Sequence changes in a minibinder against ribonuclease VapC

The target is ribonuclease VapC from Sphingobium.

Target sequence: MTFSLDANTIIALFKGNKQVWKNLERHSTLDCVVSSIVMHELYFGAFNSARVKENLDRIGALRFEVVDFARGDSRTAGEVRTNLARIGKPIGPLDTLIAGQALARGFTVITRNIREFSRVEGLSFENWED

Starting binder sequence: MSLKERAKKAAKKAKKIAKKTGKSPIDVLEAFEKAFEKKAKKSGKKTKKSREKRDILYFAFIFLFIEL

Predicted starting complex, target first:
């Protein structure tokens, strides 16, 4: 099983969150990936912070496999976006991309935003901060 | 000794080596990672011990920035 870690989970990891560390120890780090969309969110946070170099160094310390957003991910994300719009329950545009990739690749999304990701039909998700 | 504690120890060792060699602690851990990956490719087998060693290494990178 492959776990796609969202930006908040990675930030919690660097803050020493006990529950995230406990869940990470139960699963091999080889089973965890980070979407390039999430990497973009992390870089935005770093450049928009008071401590740019420190946060860039933290991002550079991540050894999880980074999964690029590919054509097949785009197709599935387009379907997710369309379906959510039709039922009047859109989620954030970056979350739509993350969910689309996870569905296309069979990933479980690791996120504290359970409410938003639960709107995506067929998506597996867990909160590691609980 | 837990994986977390072993990773803390590895991070401290990397900091000591970095100080002695004039390299950054990240550079030291990257060298260990490259050596580990080269050895893992030659074996072609995934073992519980090999998986634990990779986890310790990944955790050590993170511990450079959690602070102590």

All structures are computed, and the effect of each mutation is inferred from a prediction of the interface rather than measured.

1. Mutating binder Phe59 to Val and Ile62 to Val puts the mutant far behind the starting sequence, which remains the working design. Originally, Phe59 lies against target Trp21, Leu24, Glu25 and Thr29, and Ile62 against target Leu13, Phe14 and Trp21. The mutant cannot be placed reliably, perhaps because two valines are too short to cover this largely hydrophobic surface.

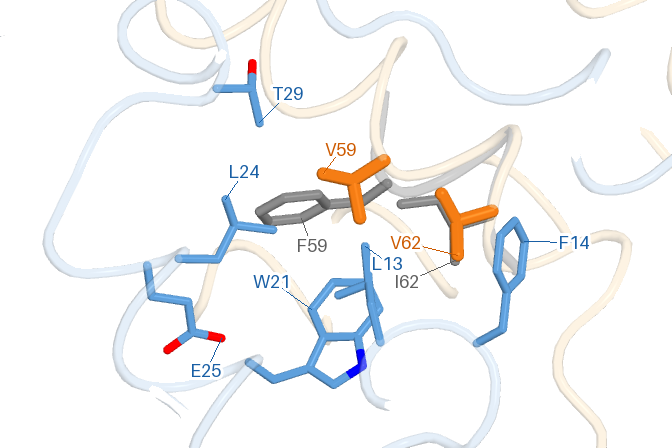
Binder Phe59 to Val and Ile62 to Val near target Phe14, Trp21 and Leu24, with old side chains gray, new ones orange and target residues blue. Each close-up shows one of several predicted models, with close polar atoms joined by dashes; the description keeps to bonds found in a majority of the models.

2. With Asp55 to Tyr and Ile62 to Leu, the binder ranks lower. Asp55 normally hydrogen-bonds to the side chain and backbone of target Thr29, whereas the mutant has no dependable docking position. Tyrosine may be too bulky for that polar site, or leucine's different branching may fit poorly beside target Phe14.

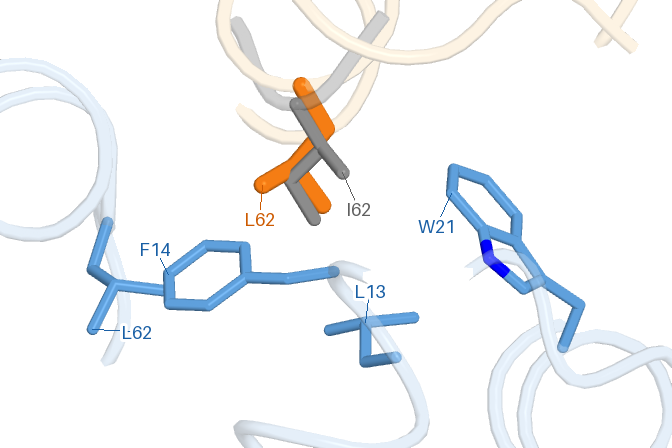
Binder Ile62 to Leu beside target Leu13, Phe14 and Trp21.

3. Asp55 to Asn and Tyr58 to Ala leave the ranking about level and are not adopted. Asparagine preserves both hydrogen bonds to target Thr29, suggesting that the charge is dispensable. Alanine still touches that threonine but gives up tyrosine's contacts with target Arg63 and Phe64, apparently at little cost.

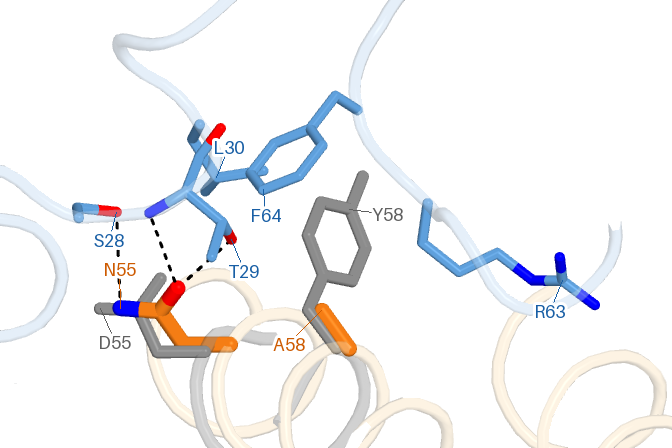
Binder Asp55 to Asn and Tyr58 to Ala near target Thr29, Arg63 and Phe64.

4. The mutant carrying Lys4 to Met and Asp27 to Ala comes out ahead and becomes the working design. Lysine only grazes target Glu25, while methionine rests on target Trp21 and makes a backbone hydrogen bond with that glutamate. Binder position 27 has no lasting target contact in either form, so covering the tryptophan with a nonpolar chain is the likelier, though unproven, cause.

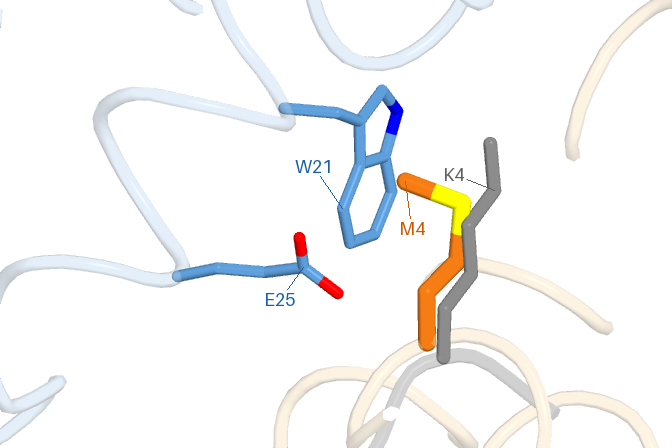
Binder Lys4 to Met beside target Trp21 and Glu25.

5. Together, Ser2 to Thr, Ile26 to Val and Phe59 to Leu rank higher and are carried forward. Binder position 2 stays marginal and position 26 stays off the interface. Leu59 retains target Trp21 and Thr29 but loses target Leu24, while binder Arg51 and Tyr58 gain contact with target Leu30. Leucine may let the helix settle differently, although its effect is not isolated.

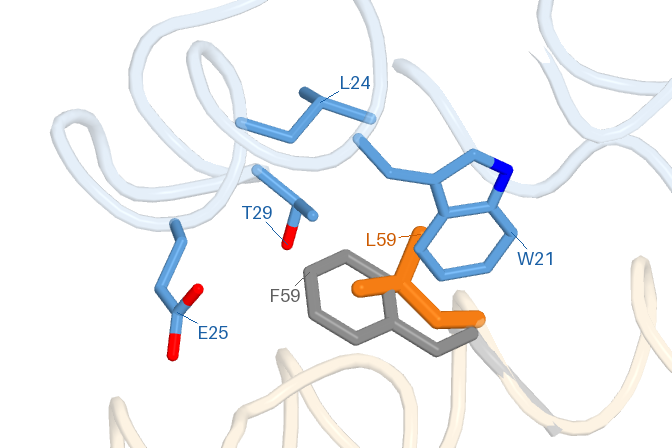
Binder Phe59 to Leu among target Trp21, Leu24, Glu25 and Thr29.

6. Thr2 to His with Ile62 to Arg falls far behind, leaving no trustworthy model of the complex. Thr2 hardly reaches the target, but Ile62 sits among target Leu13, Phe14 and Phe64. Forcing a long, charged side chain into that hydrophobic cluster probably explains the loss.

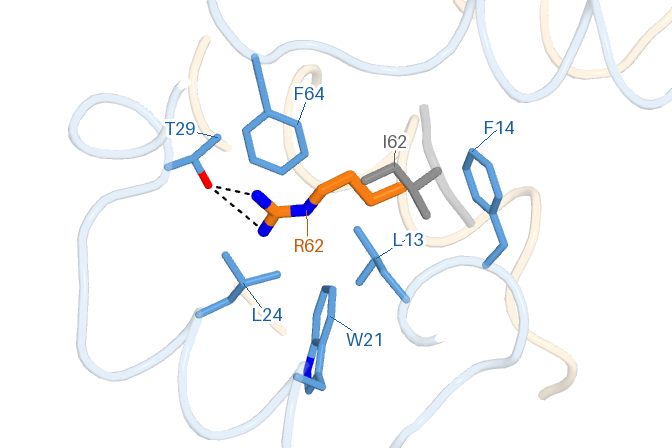
Binder Ile62 to Arg near target Leu13, Phe14, Trp21 and Phe64.

7. The prediction is essentially unchanged by Arg54 to Leu and Phe61 to Tyr, and the working design stands. Leu54 still meets target Leu30, suggesting that arginine contributes mainly its aliphatic stem. Tyr61, like phenylalanine, lies against target Ala61 and Arg63, so the added hydroxyl seems tolerated.

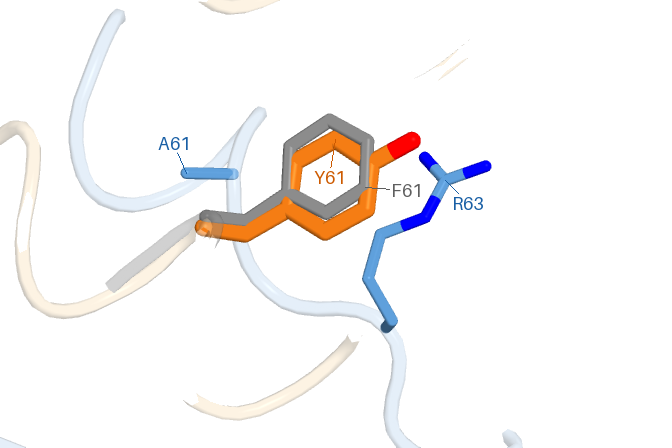
Binder Phe61 to Tyr beside target Ala61 and Arg63.

8. Combining Glu33 to Asp, Phe63 to Tyr and Ile66 to Phe gives a lower-ranking mutant. The shorter aspartate loses the salt bridge to target Arg63, and the more polar Tyr63 no longer holds against target Trp21. Phe66 keeps isoleucine's partners, which points toward the other two mutations without separating them.

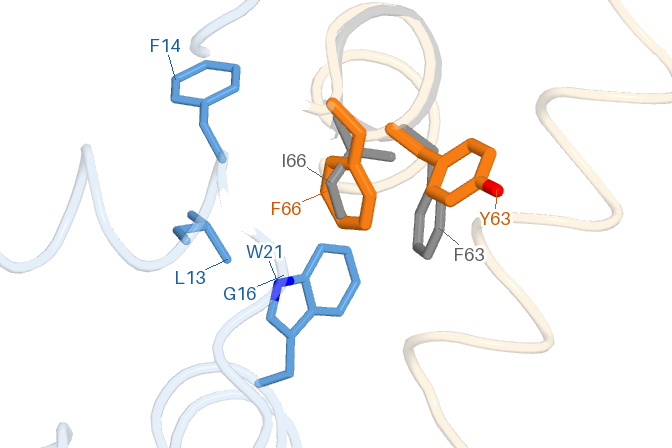
Binder Phe63 to Tyr and Ile66 to Phe near target Phe14, Gly16 and Trp21.

9. Leu59 to Phe, paired with Glu67 to Asp, comes out behind. Phenylalanine regains target Leu24, but Asp67 loses glutamate's salt bridge to target Arg58 and its backbone hydrogen bond with target Phe14. Either the shorter acid or the restored ring could be responsible.

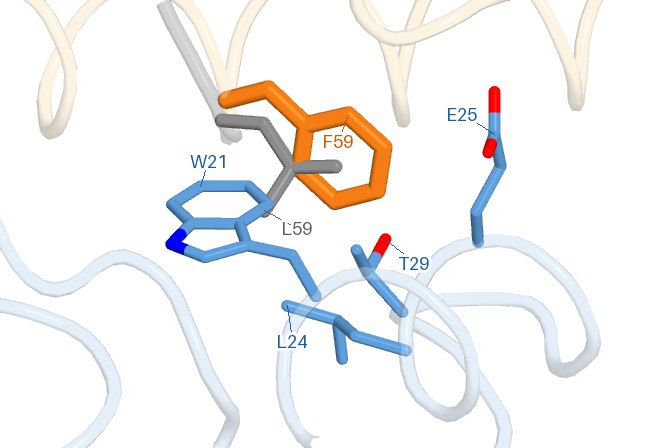
Binder Leu59 to Phe among target Trp21, Leu24 and Thr29.

10. After Glu52 to Leu and Tyr58 to Arg, the binder ranks higher, and both mutations enter the working design. Tyrosine contacts target Leu30 and Arg63; the new arginine stays against the latter and hydrogen-bonds to its backbone and to target Thr29. These bonds may help, but so may Leu52, which makes no persistent target contact yet favors helix formation.

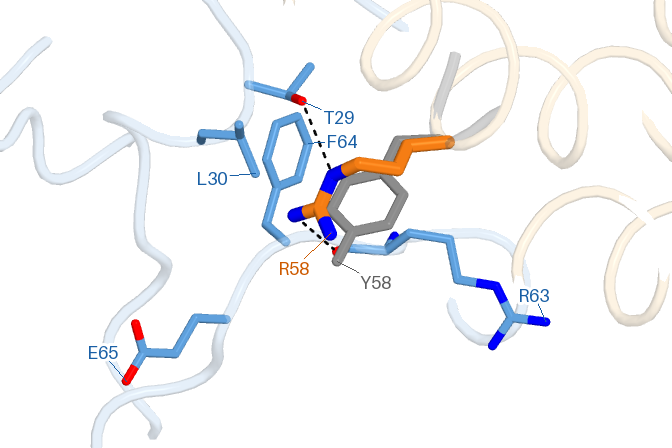
Binder Tyr58 to Arg near target Thr29, Leu30 and Arg63.

11. Arg51 to Tyr and Phe63 to Met rank far lower. Binder position 51 shifts from brushing target Ser28 to resting on target Leu30, and Met63 still meets target Trp21. Binder Arg58 loses its backbone hydrogen bond with the target, but other bonds appear, so the contacts do not readily explain so large a drop.

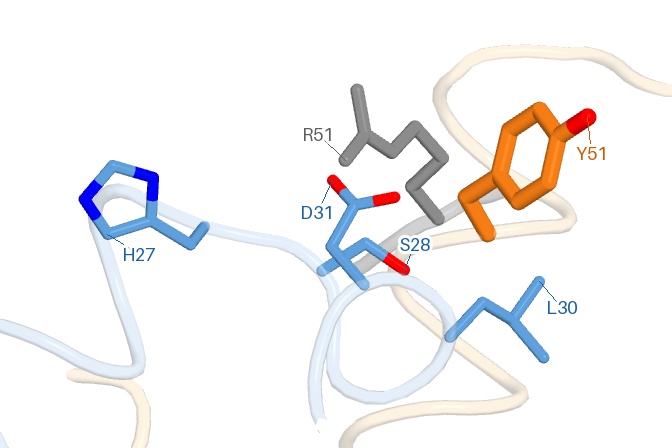
Binder Arg51 to Tyr near target His27, Ser28 and Leu30.

12. A mutant with Arg54 to Val and Arg58 to Ser roughly ties the working design and is set aside. Valine maintains contact with target Leu30. Serine touches target Arg63 without arginine's hydrogen bonds, which cautions against crediting those bonds for the gain in mutant 10.

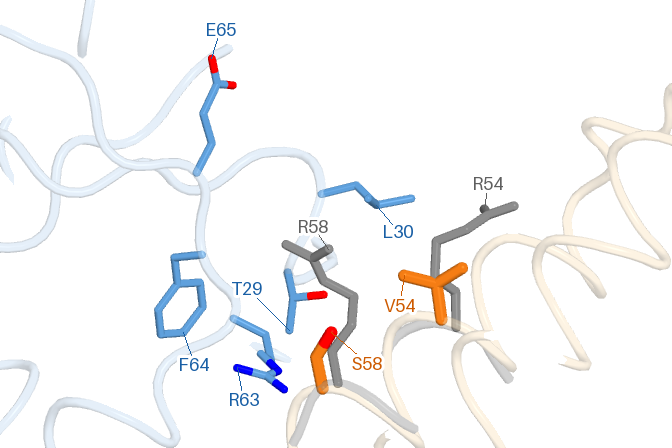
Binder Arg54 to Val and Arg58 to Ser near target Thr29, Leu30 and Arg63.

13. Phe63 to Tyr and Ile66 to Arg put the binder behind in the prediction. Tyr63 again disengages from target Trp21. Whereas Ile66 leans on target Phe14 and Arg58, arginine only skims the phenylalanine. Both mutations add polarity where nonpolar packing appears to be preferred.

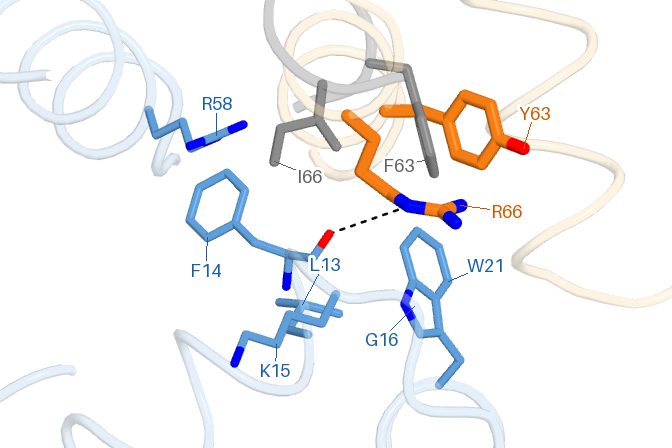
Binder Phe63 to Tyr and Ile66 to Arg near target Phe14, Trp21 and Arg58.

14. The pairing of Thr2 to Phe with Phe65 to Tyr ranks lower. Binder position 2 remains peripheral, and Tyr65 keeps target Asp57 and Ala61 while adding packing and a backbone hydrogen bond with target Arg58. These contacts do not account for the decline.

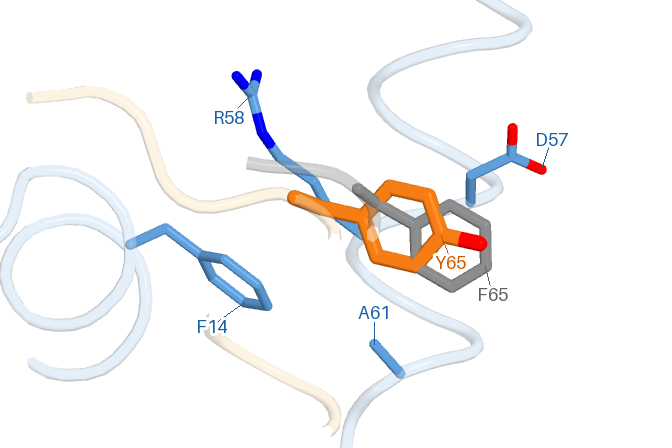
Binder Phe65 to Tyr beside target Asp57, Arg58 and Ala61.

15. Met4 to Gln and Arg51 to Lys make no appreciable difference and are not retained. Glutamine covers target Trp21 as methionine does, suggesting that reach matters more here than strict hydrophobicity. Lysine, like arginine, scarcely meets target Ser28.

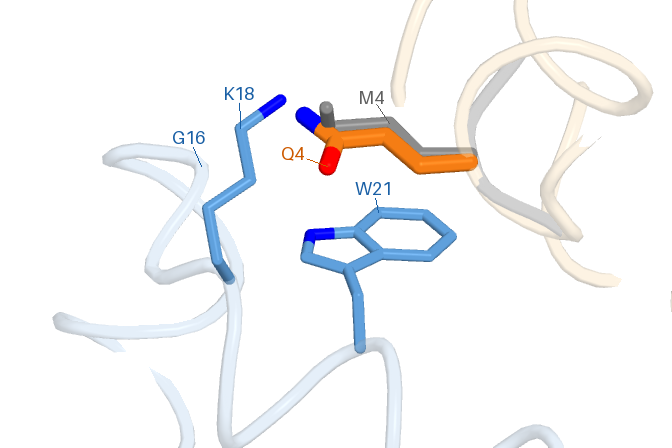
Binder Met4 to Gln near target Gly16, Lys18 and Trp21.

16. With Leu29 to Ala and Leu57 to Ile, the mutant comes out ahead and replaces the working design. Neither position consistently touches the target, before or after. The contacts offer no explanation, although altered packing between the binder's second and third helices is possible.

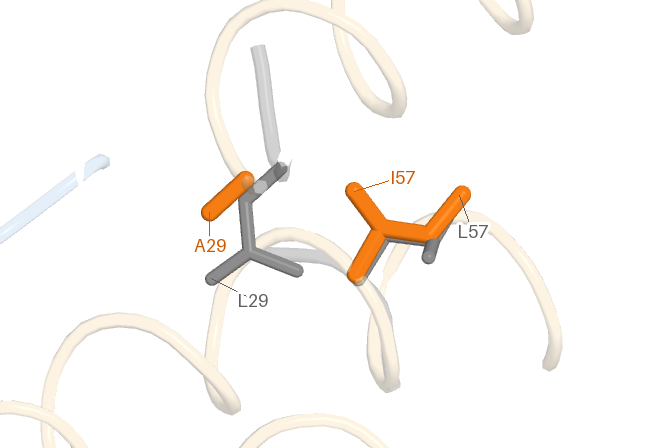
Binder Leu29 to Ala and Leu57 to Ile, with no target residue close enough to be drawn.

17. Phe61 to Pro and Phe65 to Leu leave the mutant far behind. Pro61 keeps target Ala61 but loses target Arg63, and Leu65 keeps target Asp57 but loses target Arg58 and Ala61. Removing both rings shrinks the contact surface, and proline probably also distorts the helix.

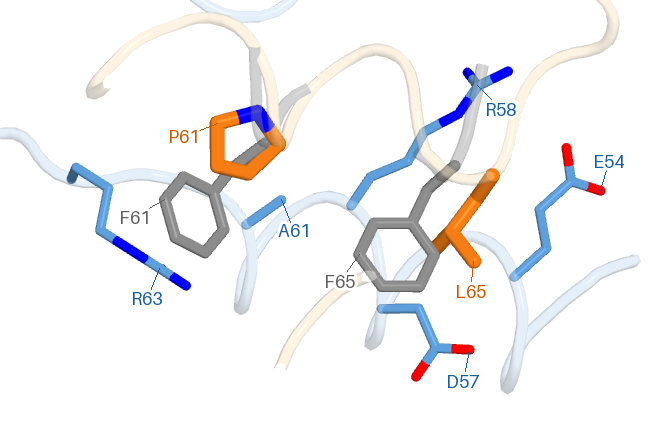
Binder Phe61 to Pro and Phe65 to Leu near target Asp57, Arg58, Ala61 and Arg63.

18. Phe61 to Pro with Ile66 to Met ranks lower. Proline again forfeits target Arg63, while methionine retains target Phe14 but not target Arg58. The drop is smaller than in mutant 17, consistent with a benefit from keeping binder Phe65.

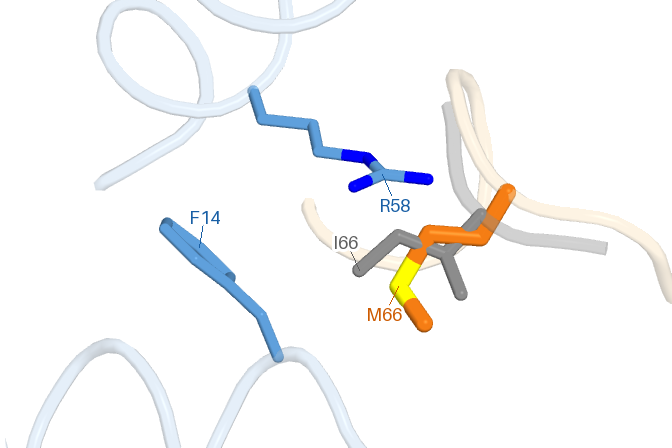
Binder Ile66 to Met beside target Phe14 and Arg58.

The best design overall is mutant 16, which ranks far higher than the start and has a confidently predicted interface. It carries Ser2 to Thr, Lys4 to Met, Ile26 to Val, Asp27 to Ala, Leu29 to Ala, Glu52 to Leu, Leu57 to Ile, Tyr58 to Arg and Phe59 to Leu.

Final binder sequence: MTLMERAKKAAKKAKKIAKKTGKSPVAVAEAFEKAFEKKAKKSGKKTKKSRLKRDIIRLAFIFLFIEL

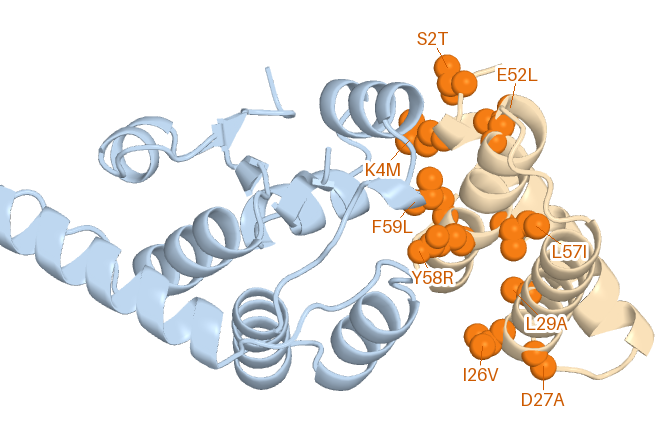
The final complex, with the target pale blue, the binder pale orange and side chains that differ from the start as orange spheres.

The predictions favor a binder whose third helix covers target Leu13, Phe14, Trp21 and Leu24 with hydrophobic side chains. Binder Leu59, Ile62 and Phe63 form this core, joined by Ile66 in the following loop and by Leu3, Met4 and Ala7 on the first helix. Beside it, the preferred binder residues are an aromatic ring at 61 and phenylalanine at 65, both against target Ala61. The favored polar contacts come from binder Asp55 or Asn55, bonded to target Thr29, and from binder Glu33, long enough to reach target Arg63. Binder positions 54 and 58 accept varied side chains.

Because every mutant combines mutations, individual preferences remain inferences. With that caveat, the predictions argue against shrinking binder positions 59 and 62 together, placing arginine at 62 or 66, adding a hydroxyl to the rings at 63 or 65, shortening the acids at 33 or 67, pairing Tyr51 with Met63, and introducing proline into the main interface helix.